# Mutating a nanobody against a polyketide synthase dehydratase domain

The target is a bacterial polyketide synthase dehydratase domain-containing protein.

Target sequence: MLFHGPRFHAIHSIEGASAEGIRATLTGARELGWPGEAQRTDPAIVDGALQLALLWTRERLGQASLLMAIAAFDWQASGPVEGPVRAVVQGREADSAHAVCDVWLEDARGAIVGALRGVETIVRPAEVRAPHLVETGPAS

Starting nanobody, numbered sequentially: EVQLVESGGGLVQAGGSLRLFCAASGFTSNTGASAWLRQAPGKRREWVALIFLLGMTDYADSVKDRFTISRDNAKNTVSLQMNSLKPEDTAIYFCARYLSFRDWLWGQGTQVTVSS

The predicted pose of the binder on its target:
Amino acid sequence: MLFHGPRFHAIHSIEGASAEGIRATLTGARELGWPGEAQRTDPAIVDGALQLALLWTRERLGQASLLMAIAAFDWQASGPVEGPVRAVVQGREADSAHAVCDVWLEDARGAIVGALRGVETIVRPAEVRAPHLVETGPAS
Amino acid sequence: EVQLVESGGGLVQAGGSLRLFCAASGFTSNTGASAWLRQAPGKRREWVALIFLLGMTDYADSVKDRFTISRDNAKNTVSLQMNSLKPEDTAIYFCARYLSFRDWLWGQGTQVTVSS
């Protein structure tokens, strides 16, 4: 389901995928014809990067996963990006229900255009318990 | 300093409704999942509702179809609409915001009391 609909057209191709990560090519918002010329980022590239992170986690954990958090988002360009963007999902850790990765983004010339760091995802179980809430709340 | 503050609790008749709010301060953005939990007298704390970073939601079976979690990114708030309230829903309700690596920030809680 993650790869259906207009939003997922930002992923042009996937050149490799493994337990360690994904390498892929993304297409930017201007080439896709997205509105929003006054954007400070490229929303198609950001959306594609997040979808690659979810894809890696799904393959790594064997189940669909949901985005919990992003520790940092760095954008080096001054807006949407022209030409293809090379994306590298780099797995940092994973267990049976939780995974962390980074997504690194380069333009066609190899210049860094941005990164999503510390992208955290979880497998959605039927009985999701928020980890650590029992141990850290004010009633404890 | 980051803080979560709950409001909207109170006394309500069975069958009634309440809306809880959770305001966050000190965060620069809404970049993590949010949850509501509750603790009834003499019971363990249990999760009630969860809203993931991209807006998907999940609920405990006991509140499904009666409670709705929602988020207002412009106001940096998370709310819980509670309908068809039952005496069993009486509890202290806490909001929580996911920080990282399974760590959560908690509010101080707001009391909801449902009389029969």

All structures and binding effects here are computed predictions, not experimental measurements.

## F52V and Y98I

The binder's Phe52, in CDR2, rests against target Leu66, Met68 and Ile122. Its Tyr98, in CDR3, packs against target Met68, Ala69 and Glu120, and hydrogen-bonds to that glutamate. Given F52V and Y98I, the mutant is expected to bind less well than the starting design.

No reliable pose emerges. Both aromatic rings give way to smaller side chains, and isoleucine cannot replace the hydroxyl, so either mutation could be responsible.

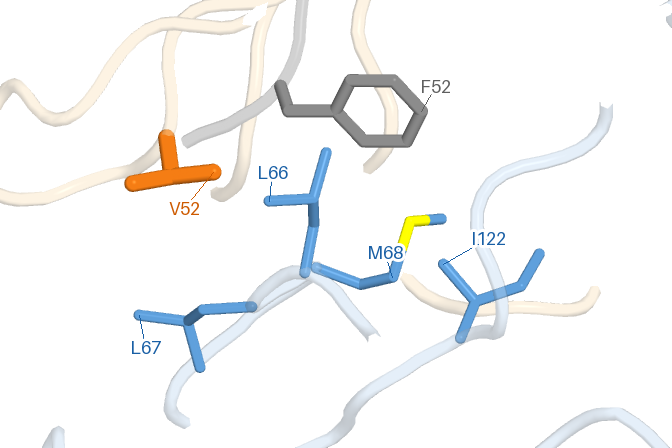
F52V near target Leu66, Met68 and Ile122, with the old side chain gray, the new one orange and the target's residues blue. Throughout, dashed lines are the polar contacts of just the one model drawn; only those that persist from model to model count as bonds in the text.

## W104D

Trp104, in the binder's CDR3, lies against target Met68 and Leu133. In this model, W104D appears to leave the binder worse at binding than the starting design.

The mutant cannot be placed with confidence. A small, charged aspartate is probably a poor substitute for a broad ring between hydrophobic side chains.

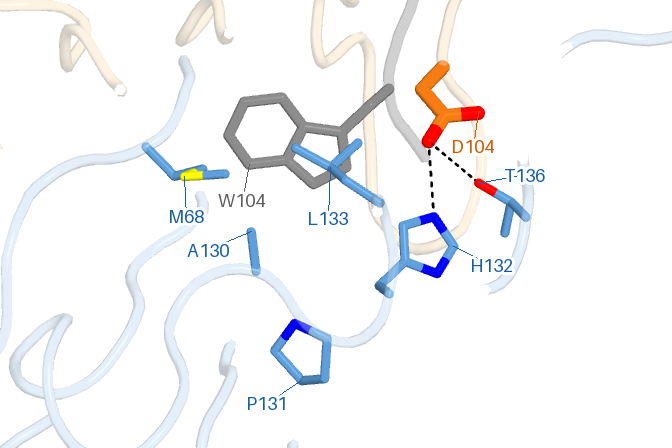
W104D beside target Met68, His132 and Leu133.

## Y98E

This mutation changes binder Tyr98 alone, where it meets target Met68, Ala69 and Glu120. With Y98E in place, the binder is predicted to underperform the starting design.

Its position on the target is uncertain. Losing the ring likely costs packing, and the new negative charge may also repel Glu120.

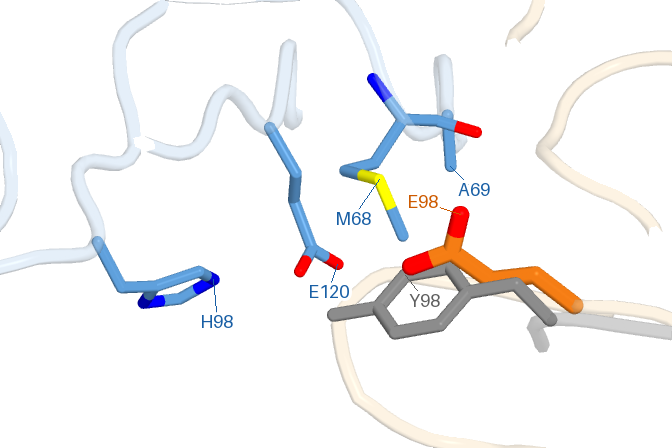
Y98E, overlaid on the earlier pose, with target Met68, Ala69 and Glu120.

## L53Y

The binder's Leu53, in CDR2, makes a backbone-to-backbone hydrogen bond with target Leu67 and packs along the strand from Leu67 to Ile70. Given L53Y, predicted binding falls short of the starting design's.

There is no dependable pose to inspect. Backbone pairing requires a close approach, which a bulkier side chain might obstruct.

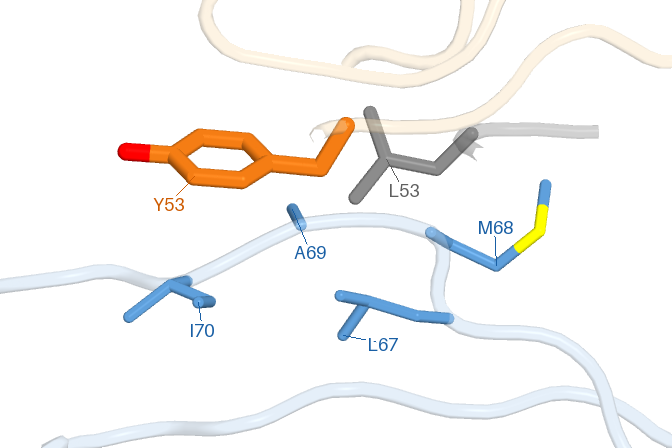
L53Y along target Leu67, Met68, Ala69 and Ile70.

## L53R

Arginine now replaces the same binder leucine on the target's Leu67 to Ile70 stretch. In this model, L53R appears to weaken binding relative to the starting design.

The docking remains unresolved. Arginine is long and charged, and these nonpolar side chains offer nothing obvious to balance that charge.

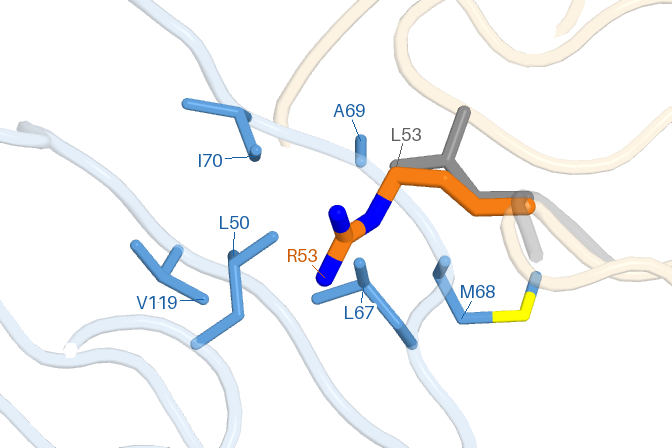
L53R, overlaid on the earlier pose, near target Leu50, Leu67, Ile70 and Val119.

## W104F

This mutation puts another aromatic residue in place of binder Trp104, the neighbor of target Met68 and Leu133. With W104F in place, the binder is predicted to trail the starting design.

No convincing complex forms in the model. Since phenylalanine and aspartate both fare worse, tryptophan's size or shape may matter beyond simple hydrophobicity.

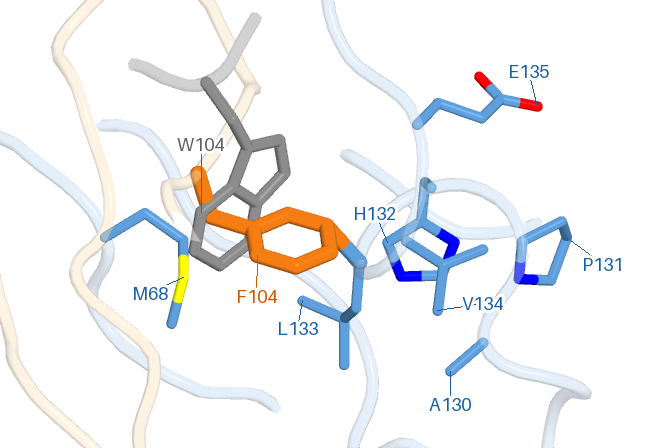
W104F near target Met68, His132 and Leu133.

## F52I and S100P

Binder Phe52 covers target Leu66, Met68 and Ile122, while Ser100, in CDR3, only grazes target Glu120. Given F52I and S100P, the mutant is expected to bind more weakly than the starting design.

Its contacts cannot be assigned reliably. Isoleucine may cover less of the hydrophobic patch, or proline may distort CDR3 by restricting its backbone. The pair cannot separate these explanations.

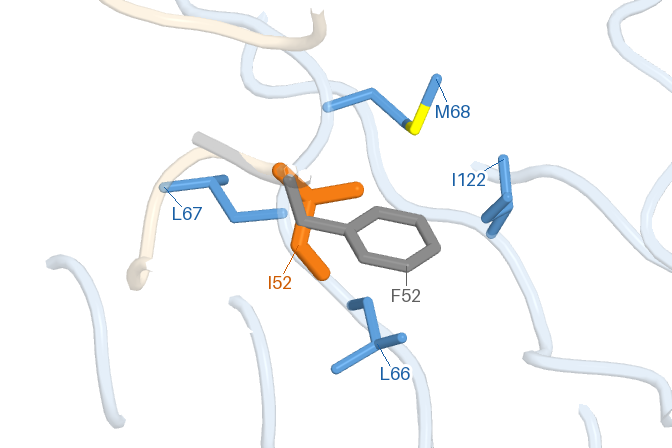
F52I, overlaid on the earlier pose, with target Leu66, Met68 and Ile122.

## R102S

The binder's Arg102, in CDR3, forms a salt bridge with Asp95 in a target loop and leans on target His98 and His132. In this model, R102S appears to make a poorer binder than the starting design.

The prediction settles on no clear arrangement. Serine is probably too short to reach this group of residues.

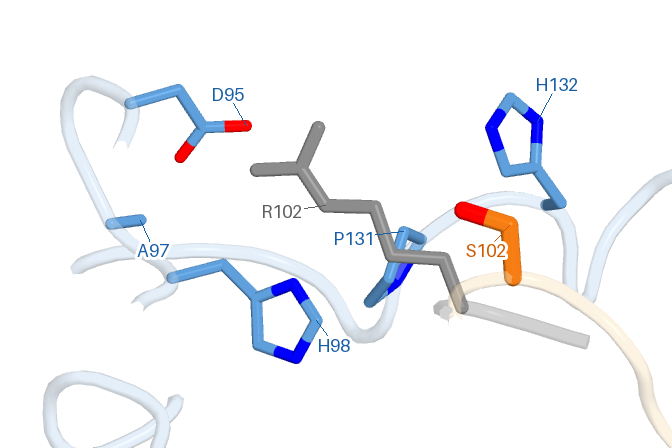
R102S facing target Asp95, His98 and His132.

## A96Q

Ala96, at the base of the binder's CDR3, has no steady contact with the target. With A96Q in place, modelled binding drops below that of the starting design.

The pose is uncertain, and the contacts do not explain why. A larger side chain might disturb the nanobody's own packing.

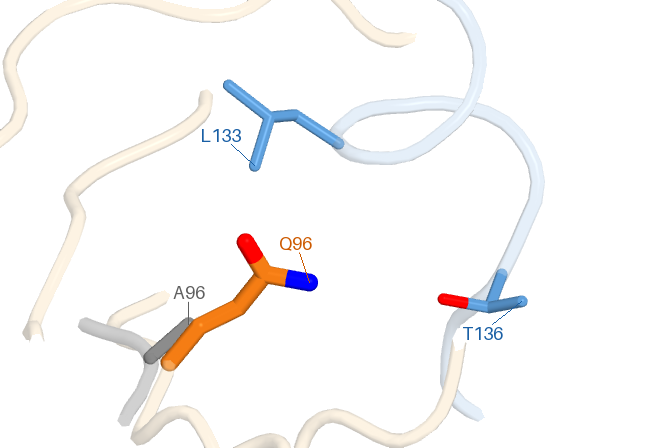
A96Q with target Leu133 and Thr136.

## L53D

Here aspartate replaces binder Leu53, which lies along target Leu67 to Ile70. Given L53D, the mutant is expected to lag behind the starting design in binding.

Again, no trustworthy pose appears. Large aromatic, positive and negative replacements all fare worse, suggesting that the site favors a nonpolar side chain of about leucine's size.

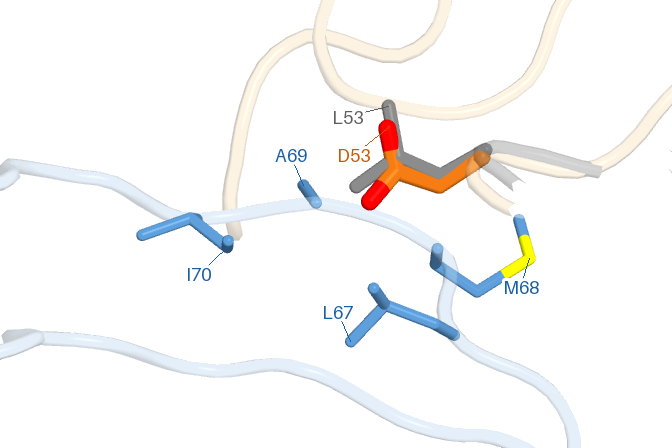
L53D, overlaid on the earlier pose, along target Leu67 to Ile70.

## T31L and R102H

The binder's Thr31, in CDR1, pairs its backbone with that of target Ile70. Its Arg102 reaches target Asp95, His98 and His132. In this model, T31L and R102H together appear to improve binding over the starting design, and both are carried forward.

Leu31 keeps the backbone hydrogen bond. His102 packs against His98 but loses the salt bridge and the His132 contact. These contacts do not account for the gain, and neither mutation can be credited from this pair alone.

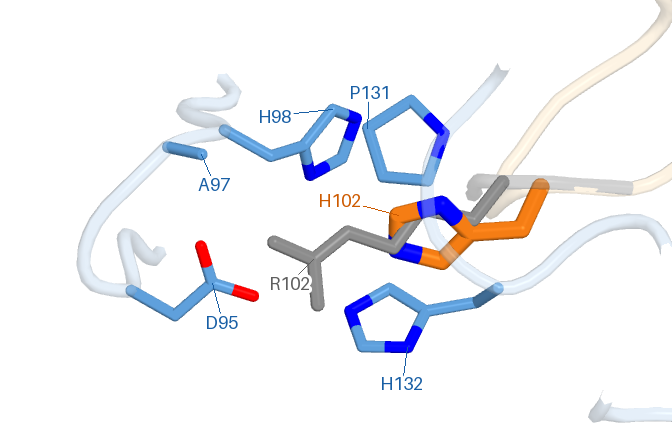
R102H near target Asp95, His98 and His132.

## L31E and F52I

Binder Leu31 hydrogen-bonds through its backbone to target Ile70, and Phe52 still sits on target Leu66, Met68 and Ile122. With L31E and F52I in place, predicted binding is far worse than for the best design so far.

The model cannot position this mutant confidently. A charge near Ile70, the missing ring, or both could be the cause.

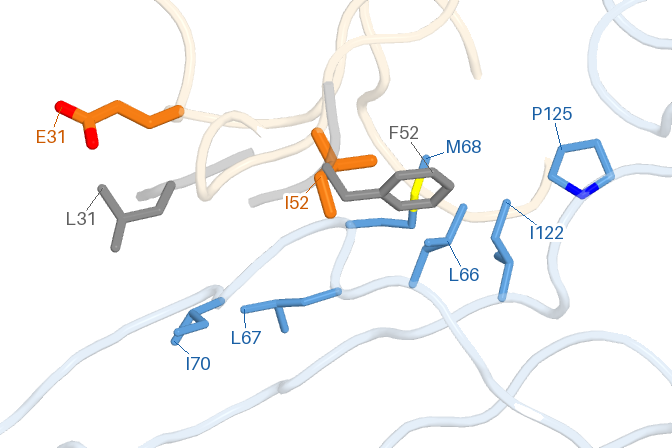
L31E and F52I with target Leu66, Met68, Ile70 and Ile122.

## L31N and L53I

Binder Leu31 and Leu53 make backbone hydrogen bonds to target Ile70 and Leu67, respectively, and Leu53 also packs against Leu67, Ala69 and Ile70. Given L31N and L53I, the mutant is expected to bind less well than the best design so far.

Its placement is unclear. Asparagine adds polarity, while isoleucine branches closer to the backbone than leucine does. Either might unsettle the pairing with the strand.

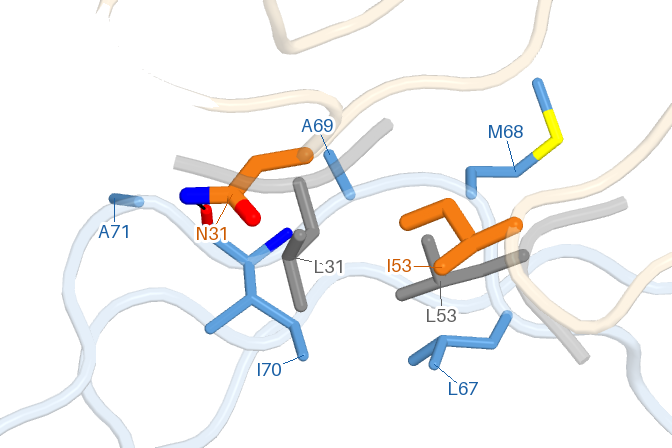
L31N and L53I along target Leu67 to Ala71.

## M56Q

Met56, in the binder's CDR2, touches target Leu66. In this model, M56Q appears to make a far better binder than the best design so far, and it is kept.

Gln56 still packs against Leu66, while a contact between binder Trp47 and target Leu133 disappears. The contacts leave the large gain unexplained. Glutamine may preserve methionine's reach while offering a tip better suited to water.

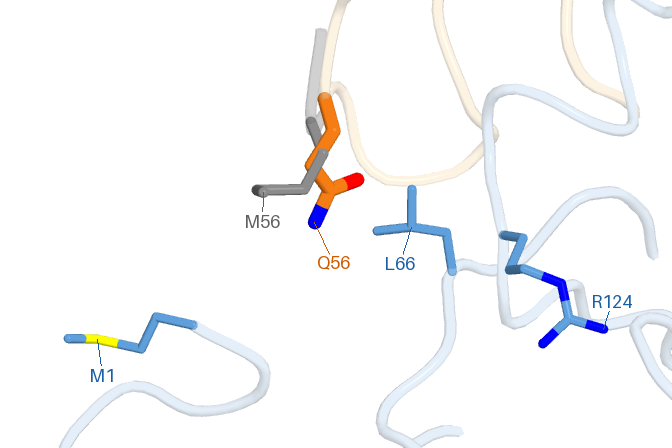
M56Q near target Met1, Leu66 and Arg124.

## H102R

In the design carrying Gln56, binder His102 has no steady target contact. With H102R restoring the original residue, the binder is predicted to outbind the best design so far, and arginine stays.

Arg102 regains the salt bridge to target Asp95 and the packing against His132, which plausibly explains the gain. Binder Trp104 also picks up target Val128. This hints that T31L drove the earlier paired improvement, although Gln56 was absent then.

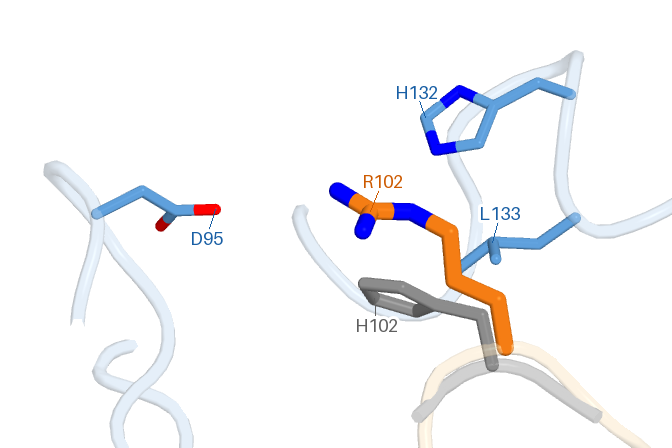
H102R with target Asp95, His132 and Leu133.

## What this target wants from a binder

The best design overall carries T31L and M56Q. It is predicted to bind far better than the starting nanobody, with moderate confidence in the modelled interface.

Final sequence: EVQLVESGGGLVQAGGSLRLFCAASGFTSNLGASAWLRQAPGKRREWVALIFLLGQTDYADSVKDRFTISRDNAKNTVSLQMNSLKPEDTAIYFCARYLSFRDWLWGQGTQVTVSS

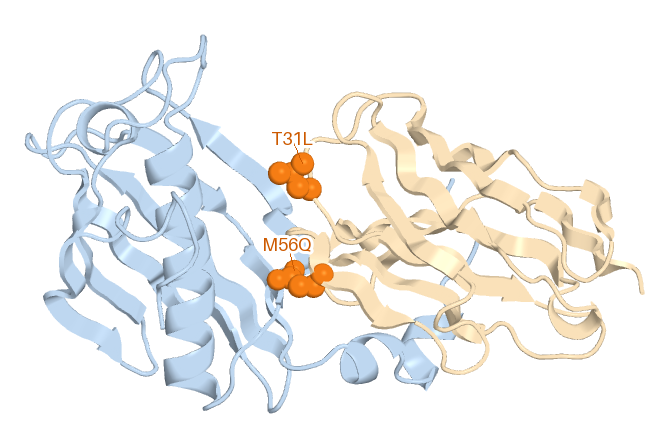
The final complex, with the target pale blue, the binder pale orange and side chains that differ from the start as orange spheres.

The predictions favor a close, hydrophobic fit along the target strand from Leu66 to Ala71. Binder Leu31, Ala33 and Leu53 make backbone hydrogen bonds to target Ile70, Met68 and Leu67, respectively. Leucine is preferred at binder position 53, and Leu31 also packs against Ile70 in the final model. At binder position 56, glutamine is favored over methionine.

Large aromatic side chains surround this core. Binder Phe52 covers target Leu66, Met68, Pro125 and Val128, although it was never mutated alone. Binder Tyr98 combines packing with a hydrogen bond to target Glu120, and binder Trp104 meets target Val128. Salt bridges join binder Arg102 to target Asp95 and the untested binder Asp58 to target Arg129.

The predictions argue against shrinking these aromatic residues, putting charge at binder positions 53, 98 or 104, placing tyrosine at 53, shortening Arg102 to serine, or enlarging Ala96 to glutamine.